# Substitutions in a minibinder against a nucleotidyltransferase-like protein

The target is a nucleotidyltransferase-like protein from Bacillota.

Target sequence: MSMVSFLPPSISDVAARYGLRFLVYFGSYGTEYYHRESDIDLAFLAEADLSPEQCYQLLEELILVHRKSEIDLVDLKTADPVLRNEVARDGRVLYEQEPGLFERYALFYIKRYYELRPILAEEMRRIGQHIREVLGNEG

Starting binder: ENIIELAKRLFRQPLSNSELEKEARRELSESPFSEKEKEAMMGLIKFAANHSGFFSREEFLSQLE

Modelled complex:
Amino acid sequence: MSMVSFLPPSISDVAARYGLRFLVYFGSYGTEYYHRESDIDLAFLAEADLSPEQCYQLLEELILVHRKSEIDLVDLKTADPVLRNEVARDGRVLYEQEPGLFERYALFYIKRYYELRPILAEEMRRIGQHIREVLGNEG
Amino acid sequence: ENIIELAKRLFRQPLSNSELEKEARRELSESPFSEKEKEAMMGLIKFAANHSGFFSREEFLSQLE
């Protein structure tokens, strides 16, 4: 006899159902800055693209697991490189298909970030110089 | 208030990146700044909003010092 209908889903059951490679917290949850009114920030990577309907269903299951409706859920497959790097730097593993999987993806996201950073730093310097030139009427 | 002082004020407000860009447009639309000044300011704001994971707002402001 199955007892599934009377128990909240486990994280591993949810992950298997949606083909998650990993699921991580980021942001304030689990840190000293978290309060009851704070959102829970979660990020995931799935084996296949999830439809909007599947993402909504995944969110509903995560709400049941956490007993909290204020969950922000990020699909890393569609996230921009800056957000991926943020998650990589701050992510704390809730689930991964195999040991070390998130760490390998995080290293990739961080490496991409560091490849871009010196290019962006030069652009930032040029923007600052341009603003100073626009204000070049010093008295 | 010059555009550098406006940038400092906006970056220190508790605004999301999209709110920052929207508020900057609102402030500039009512401002006496030249078109060159408005363009430069929007360039800074857009760059900061799009690259917030690489640099803090204080790092952006340091380029104006």

All structures and binding effects described here are computed predictions rather than measurements.

## F47K/F55D/F60W

How does F47K/F55D/F60W affect the bound state?

It is predicted to destabilise it severely. In the starting binder, Phe47 on helix 3 lies against target Leu120, Glu123, Met124 and Ile127. Loop residue Phe55 covers target Arg117, Leu120, Ala121 and Met124, the last of which also meets Phe60 on binder helix 4.

The candidate has no reliable modelled placement. Putting two charges on this largely nonpolar surface is a likely cause, although the three substitutions cannot be separated. The starting design remains the incumbent, the best so far.

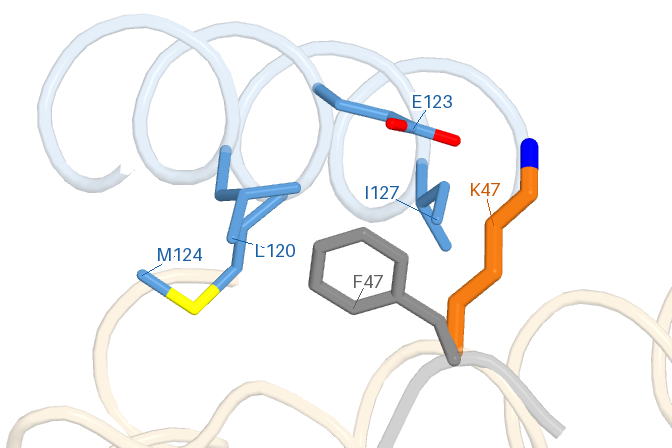
F47K overlaid on the earlier pose, with the old side chain gray, the new one orange, and target Leu120, Glu123, Met124 and Ile127 blue. Each close-up shows one of several predicted models, with close polar atoms joined by dashes; some don't hold up in repeat predictions, and the text doesn't count them.

## F47I

Briefly, what does F47I do to binding?

It greatly impairs predicted binding. With only binder Phe47 replaced, the complex no longer has a well-defined arrangement. Isoleucine is hydrophobic too, so the patch from target Leu120 to Ile127 seems to need the reach and flat face of the ring. Phe47 stays.

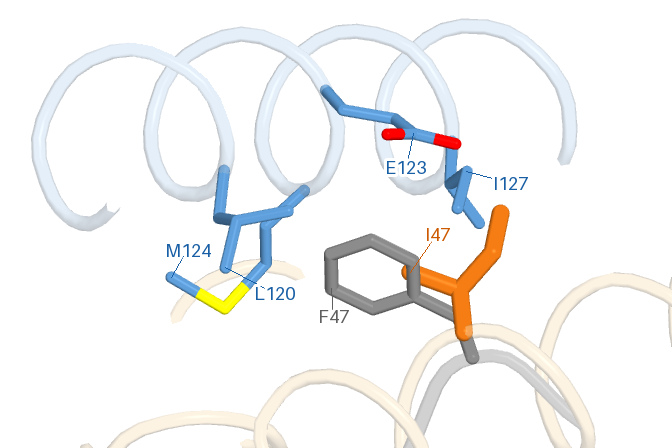
F47I superimposed on the earlier pose, beside target Leu120, Glu123, Met124 and Ile127.

## K36V/F47D/F54E

Is affinity lower or higher after K36V/F47D/F54E?

Far lower, as modelled. Lys36 on binder helix 3 only grazes target Val134, but loop residue Phe54 nestles among target Val82, Tyr113, Leu116, Arg117 and Leu120. Acids now replace both this ring and binder Phe47, and no convincing binding geometry emerges. Losing Phe47 could alone account for that. The candidate is dropped.

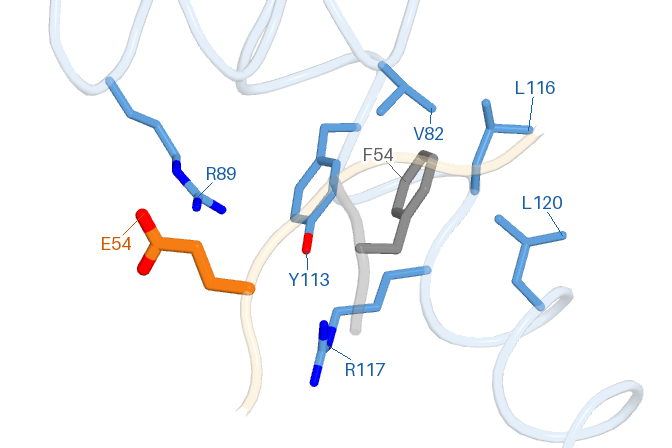
F54E placed on the earlier pose, with target Val82, Tyr113, Leu116, Arg117 and Leu120.

## E37P/G43P

How does E37P/G43P change binding?

It boosts predicted binding. Both sites lie on binder helix 3. Where Glu37 rests on target Val134 alone, Pro37 also meets Leu135 and Glu138; Pro43, like the glycine, only brushes target Ile127. Binder Ala40 and Met41 gain contacts with target Val134 and Ile131 respectively, while binder Gln63 leaves target Arg125.

Broader nonpolar packing may explain the gain, despite proline's tendency to disturb helices. Both substitutions enter the incumbent.

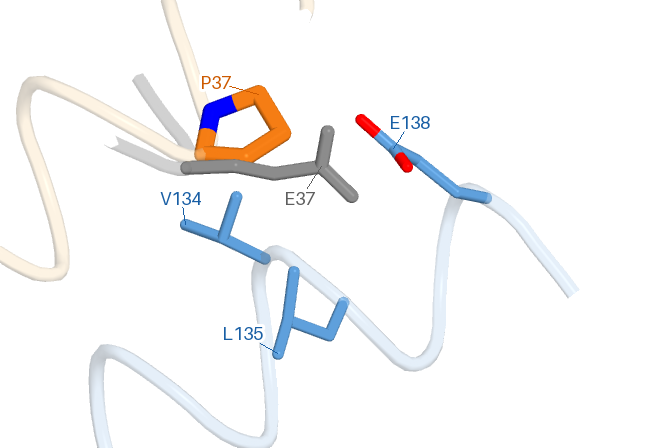
E37P beside target Val134, Leu135 and Glu138.

## M41V/P43L/G53E

Does M41V/P43L/G53E outperform the incumbent?

Yes, it is predicted to bind better. In the binder's loop, Gly53 has a backbone hydrogen bond with target Val82, whereas Glu53 forms a salt bridge with target Arg112. On helix 3, Val41 keeps little of methionine's contact with target Ile131, and Leu43 skims target Ile127 and His130.

The charge pair may help, as may a residue better suited to a helix at 43, but neither is isolated. All three substitutions carry forward.

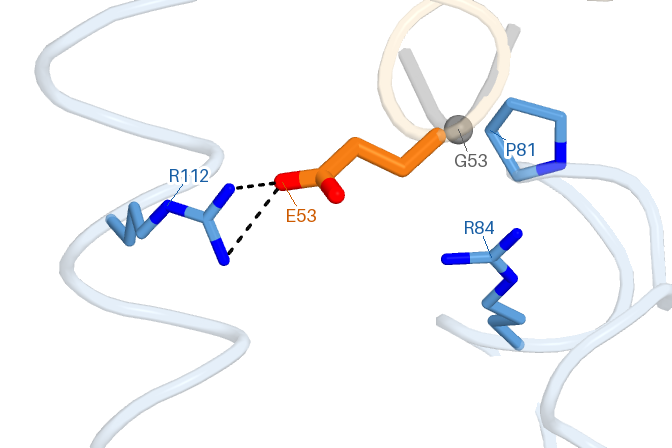
G53E near target Pro81, Arg84 and Arg112, with the old binder laid onto the new pose.

## S52A/F54W/E59R

What is the impact of S52A/F54W/E59R on the bound state?

Its computed stability is about the same. In the binder's loop, Ala52 loses serine's faint contact with target Pro81, while Trp54 keeps the phenylalanine's partners and adds target Tyr109. On helix 4, Glu59's salt bridge with target Arg117 gives way to two neighbouring positive charges, though Arg59 also reaches target Met124. Gains and losses may cancel, and the incumbent stands.

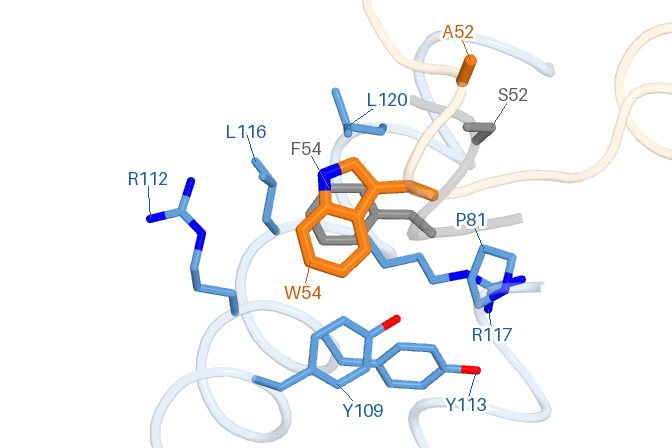
F54W and S52A with target residues including Pro81, Tyr109, Tyr113 and Arg117.

## H51Y

In short, what effect does H51Y have on binding?

Essentially none is predicted. Histidine and tyrosine both lean on target Leu120 from the binder's loop, and the larger ring finds no new partner. His51 is retained.

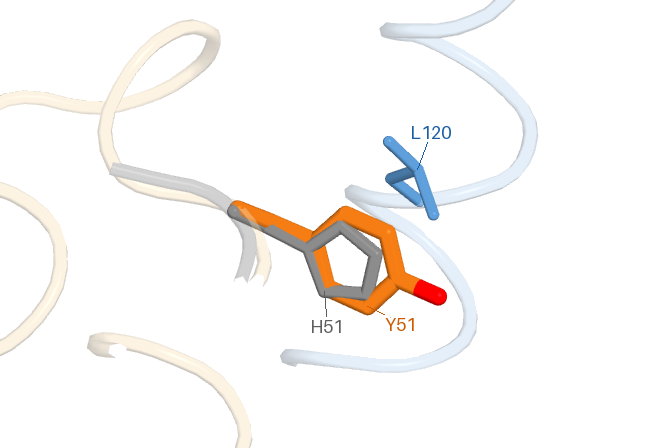
H51Y next to target Leu120.

## E53D

Is binding weaker or stronger after E53D?

Neither; modelled affinity is much the same. Binder Asp53 preserves the salt bridge with target Arg112 and adds one with Arg84. Either acid apparently suits this basic patch, and the contacts do not explain why the extra pairing brings no benefit. Glu53 stays.

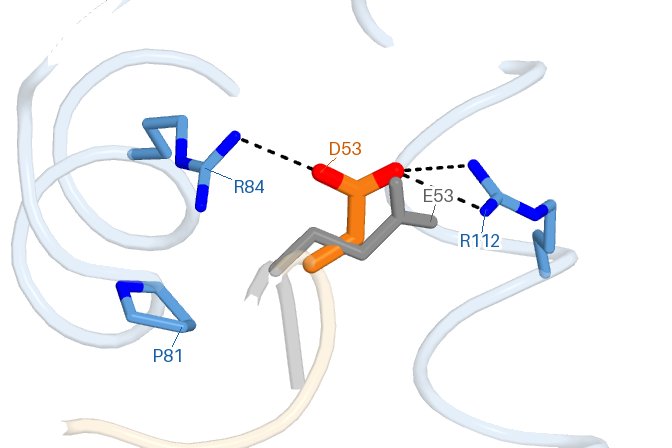
E53D with target Pro81, Arg84 and Arg112.

## L43F/E59Y/F60Y

Put simply, how does L43F/E59Y/F60Y alter binding?

It erodes predicted binding. Binder Phe43 sits more firmly on target Ile127, but Tyr59 gives up the salt bridge with target Arg117. Binder Tyr59, Tyr60 and Leu44 all meet target Met124, while Phe55 loses it. Binder Pro37 and Ala40 also part from target Leu135 and Val134 respectively.

The lost charge pair or crowding around Met124 could be responsible. None of the substitutions is kept.

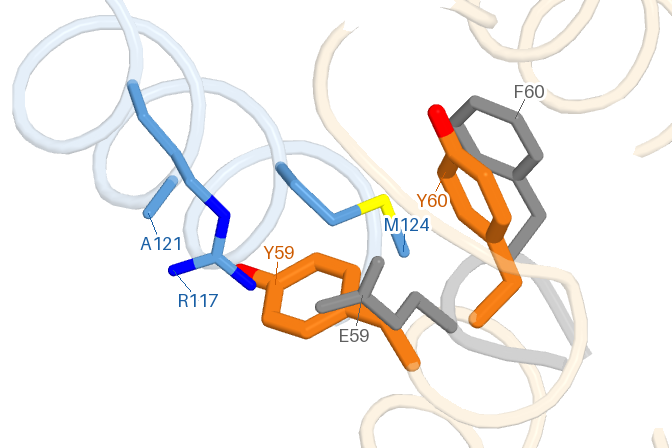
E59Y and F60Y beside target Arg117, Ala121 and Met124.

## A7G

Does A7G outperform the incumbent?

No, the two are on par in the prediction. Neither alanine nor glycine at this site on binder helix 1 makes lasting contact with the target. A backbone hydrogen bond between binder Gln63 and target Arg132 disappears at no evident cost. Ala7 remains.

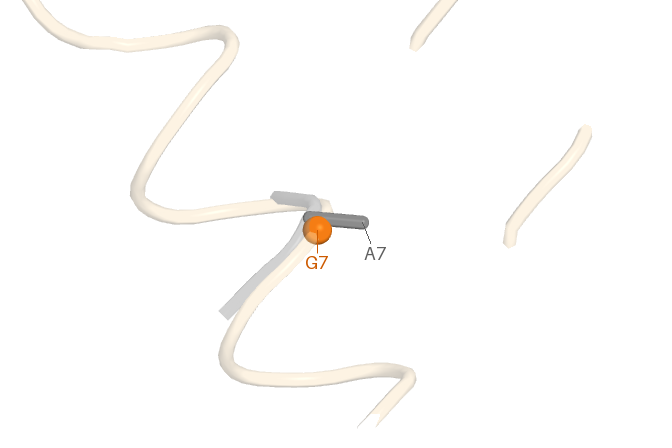
A7G, with no target residue near enough to be drawn.

## F47H/E59L/Q63M

How does the bound state respond to F47H/E59L/Q63M?

It is expected to be less stable. Binder His47 keeps the phenylalanine's neighbours and adds a hydrogen bond to the backbone of target Leu120. On helix 4, Leu59 trades the salt bridge with target Arg117 for contact with Met124, and Met63 reaches target Gly128 but lacks the hydrogen bond with Arg132. Binder Phe55 and Ala40 slip off target Met124 and Val134 respectively.

A more polar ring on a greasy patch and the missing salt bridge are both plausible costs. The incumbent is unchanged.

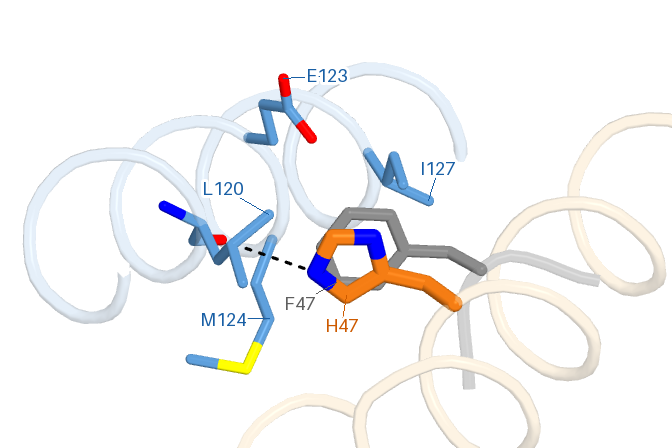
F47H among target Leu120, Glu123, Met124 and Ile127.

## F60V

Briefly, what does F60V do to binding?

It improves predicted binding. Valine on binder helix 4 still touches target Met124, and the contacts change elsewhere. Binder Glu53 gains a backbone hydrogen bond with target Tyr109, binder Phe54 shifts its packing from target Arg117 to Tyr109, and binder Leu64 regains target Ile131.

The smaller side chain may let the binder settle more favourably. Val60 joins the incumbent.

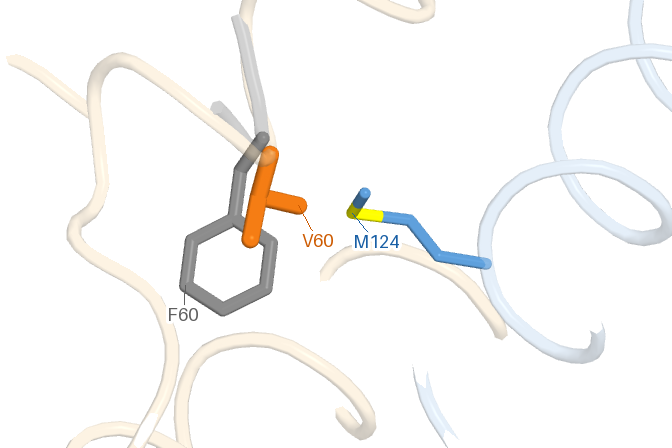
F60V against target Met124.

## V41Q/E53W/Q63I

Does affinity fall or rise with V41Q/E53W/Q63I?

Computed affinity falls sharply. In the incumbent, Val41 lightly touches target Ile131, Glu53 engages target Arg84, Tyr109 and Arg112, and Gln63 meets target Met124 and Arg132. The candidate cannot be placed with confidence, so its contacts are unknown. A bulky, uncharged tryptophan may fit poorly among the arginines, but the other substitutions could contribute. All three are discarded.

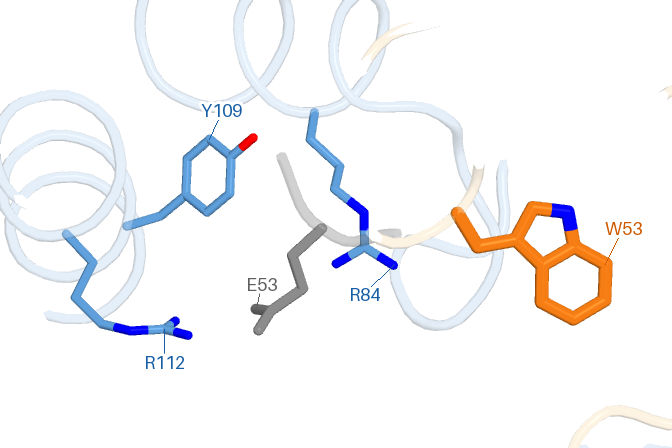
E53W overlaid on the earlier pose, near target Arg84, Tyr109 and Arg112.

## E53K/F54L

How does E53K/F54L change binding?

It weakens modelled binding. Binder Lys53 loses the glutamate's partners and lies against target Arg89, another positive charge. Binder Leu54 meets target Tyr113, Tyr114 and Arg117, abandoning Tyr109, Arg112, Leu116 and Leu120.

Charge reversal and loss of the ring probably outweigh a new hydrogen bond between binder His51 and target Tyr113. The incumbent holds.

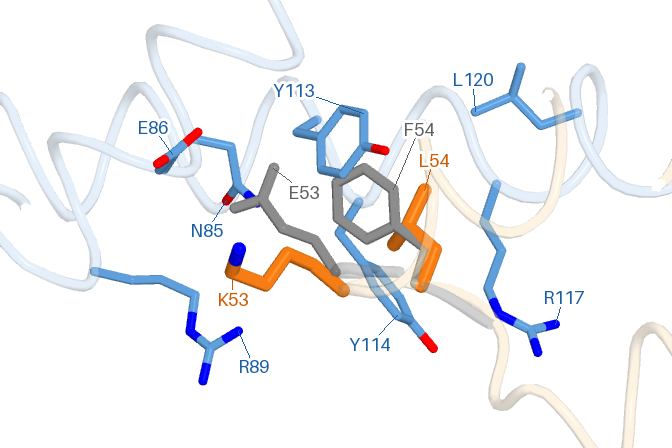
F54L and E53K near target Arg89, Tyr113, Tyr114 and Arg117, with the old binder laid onto the new pose.

## V41M/L44A/F55Y

Does V41M/L44A/F55Y outperform the incumbent?

Yes, its predicted binding is stronger. On binder helix 3, Met41 restores packing against target Ile131, while Ala44 only grazes Ile127 and Ile131, which leucine covers. Loop residue Tyr55 keeps target Leu120, Ala121 and Met124 but releases Arg117. Binder Glu53 loses its salt bridge with target Arg112, and binder Phe54 and Leu64 leave target Leu120 and Ile131 respectively.

Given these losses, the contacts do not readily explain the gain. The three substitutions are adopted together.

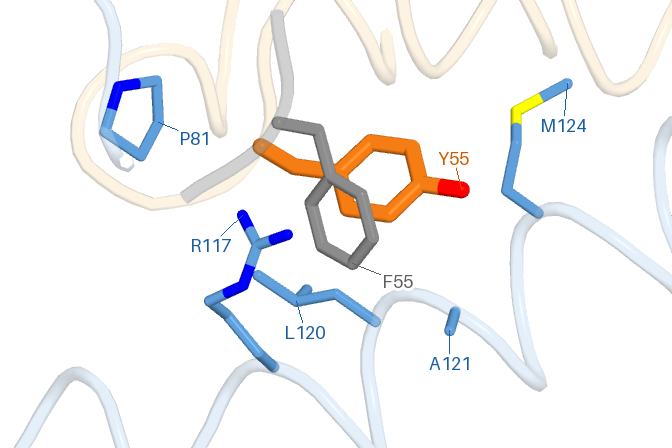
F55Y with target Pro81, Arg117, Leu120, Ala121 and Met124.

## A44G/S52N/Y55W

How does A44G/S52N/Y55W affect the bound state?

It is predicted to destabilise it. Binder Trp55 adds target Arg117 to the tyrosine's contacts, while Gly44 and Asn52 remain marginal to the interface. Binder Ala40 and Ser56 pick up target Val134 and Pro81 respectively, and binder Leu43 loses target Ile127.

Glycine may loosen helix 3, but the contacts give no clear cause. The candidate is set aside.

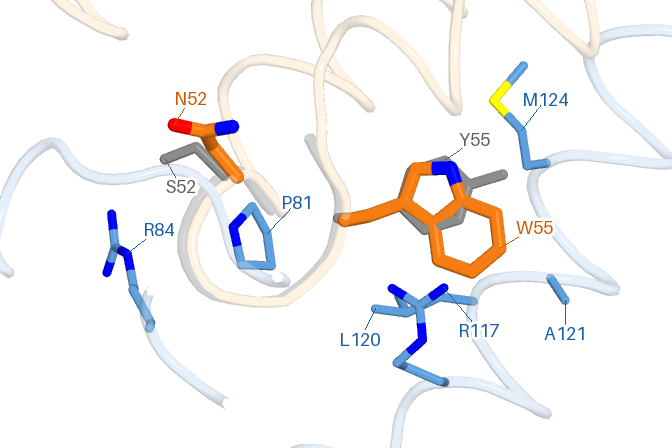
Y55W and S52N with target Pro81, Arg84, Arg117, Leu120, Ala121 and Met124.

## The final design and what the target wants

The best design is the V41M/L44A/F55Y candidate. It carries E37P/G43L/L44A/G53E/F55Y/F60V relative to the start and is predicted to bind far better, with a confidently modelled interface.

Final binder: ENIIELAKRLFRQPLSNSELEKEARRELSESPFSEKPKEAMMLAIKFAANHSEFYSREEVLSQLE

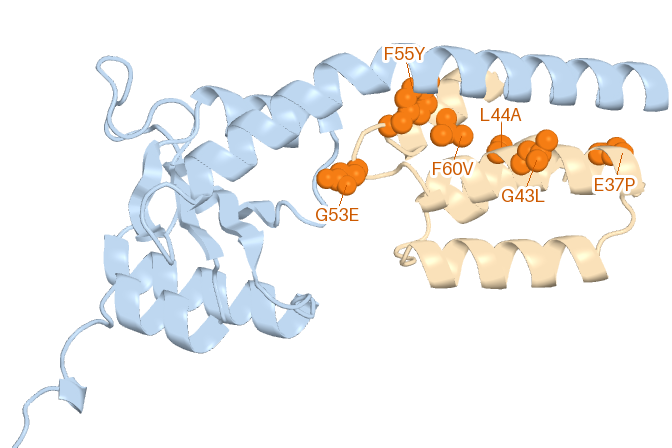
The final complex, with the target pale blue, the binder pale orange and side chains that differ from the start as orange spheres.

The predictions favour an aromatic centre laid along the target's helical face. Binder Phe47 covers target Leu120, Met124 and Ile127 and has the clearest support, since even isoleucine cannot replace it. Rings also appear to suit binder position 54 (Phe or Trp), against target Tyr109, Tyr113 and Leu116, and position 55 (Phe or Tyr), against target Leu120, Ala121 and Met124.

Around that centre, they favour valine over phenylalanine at binder position 60. On the weaker evidence of combined substitutions, they also favour nonpolar Pro37 and Met41 facing target Ile131, Val134 and Leu135, an acid at binder position 53 near target Arg84 and Arg112, and binder Glu59 paired with target Arg117.

They disfavour charges in place of the central rings, candidates that put lysine or tryptophan at binder position 53, and those that exchange Glu59 for a large uncharged residue. Extra bulk or an additional contact does not by itself promise better predicted binding.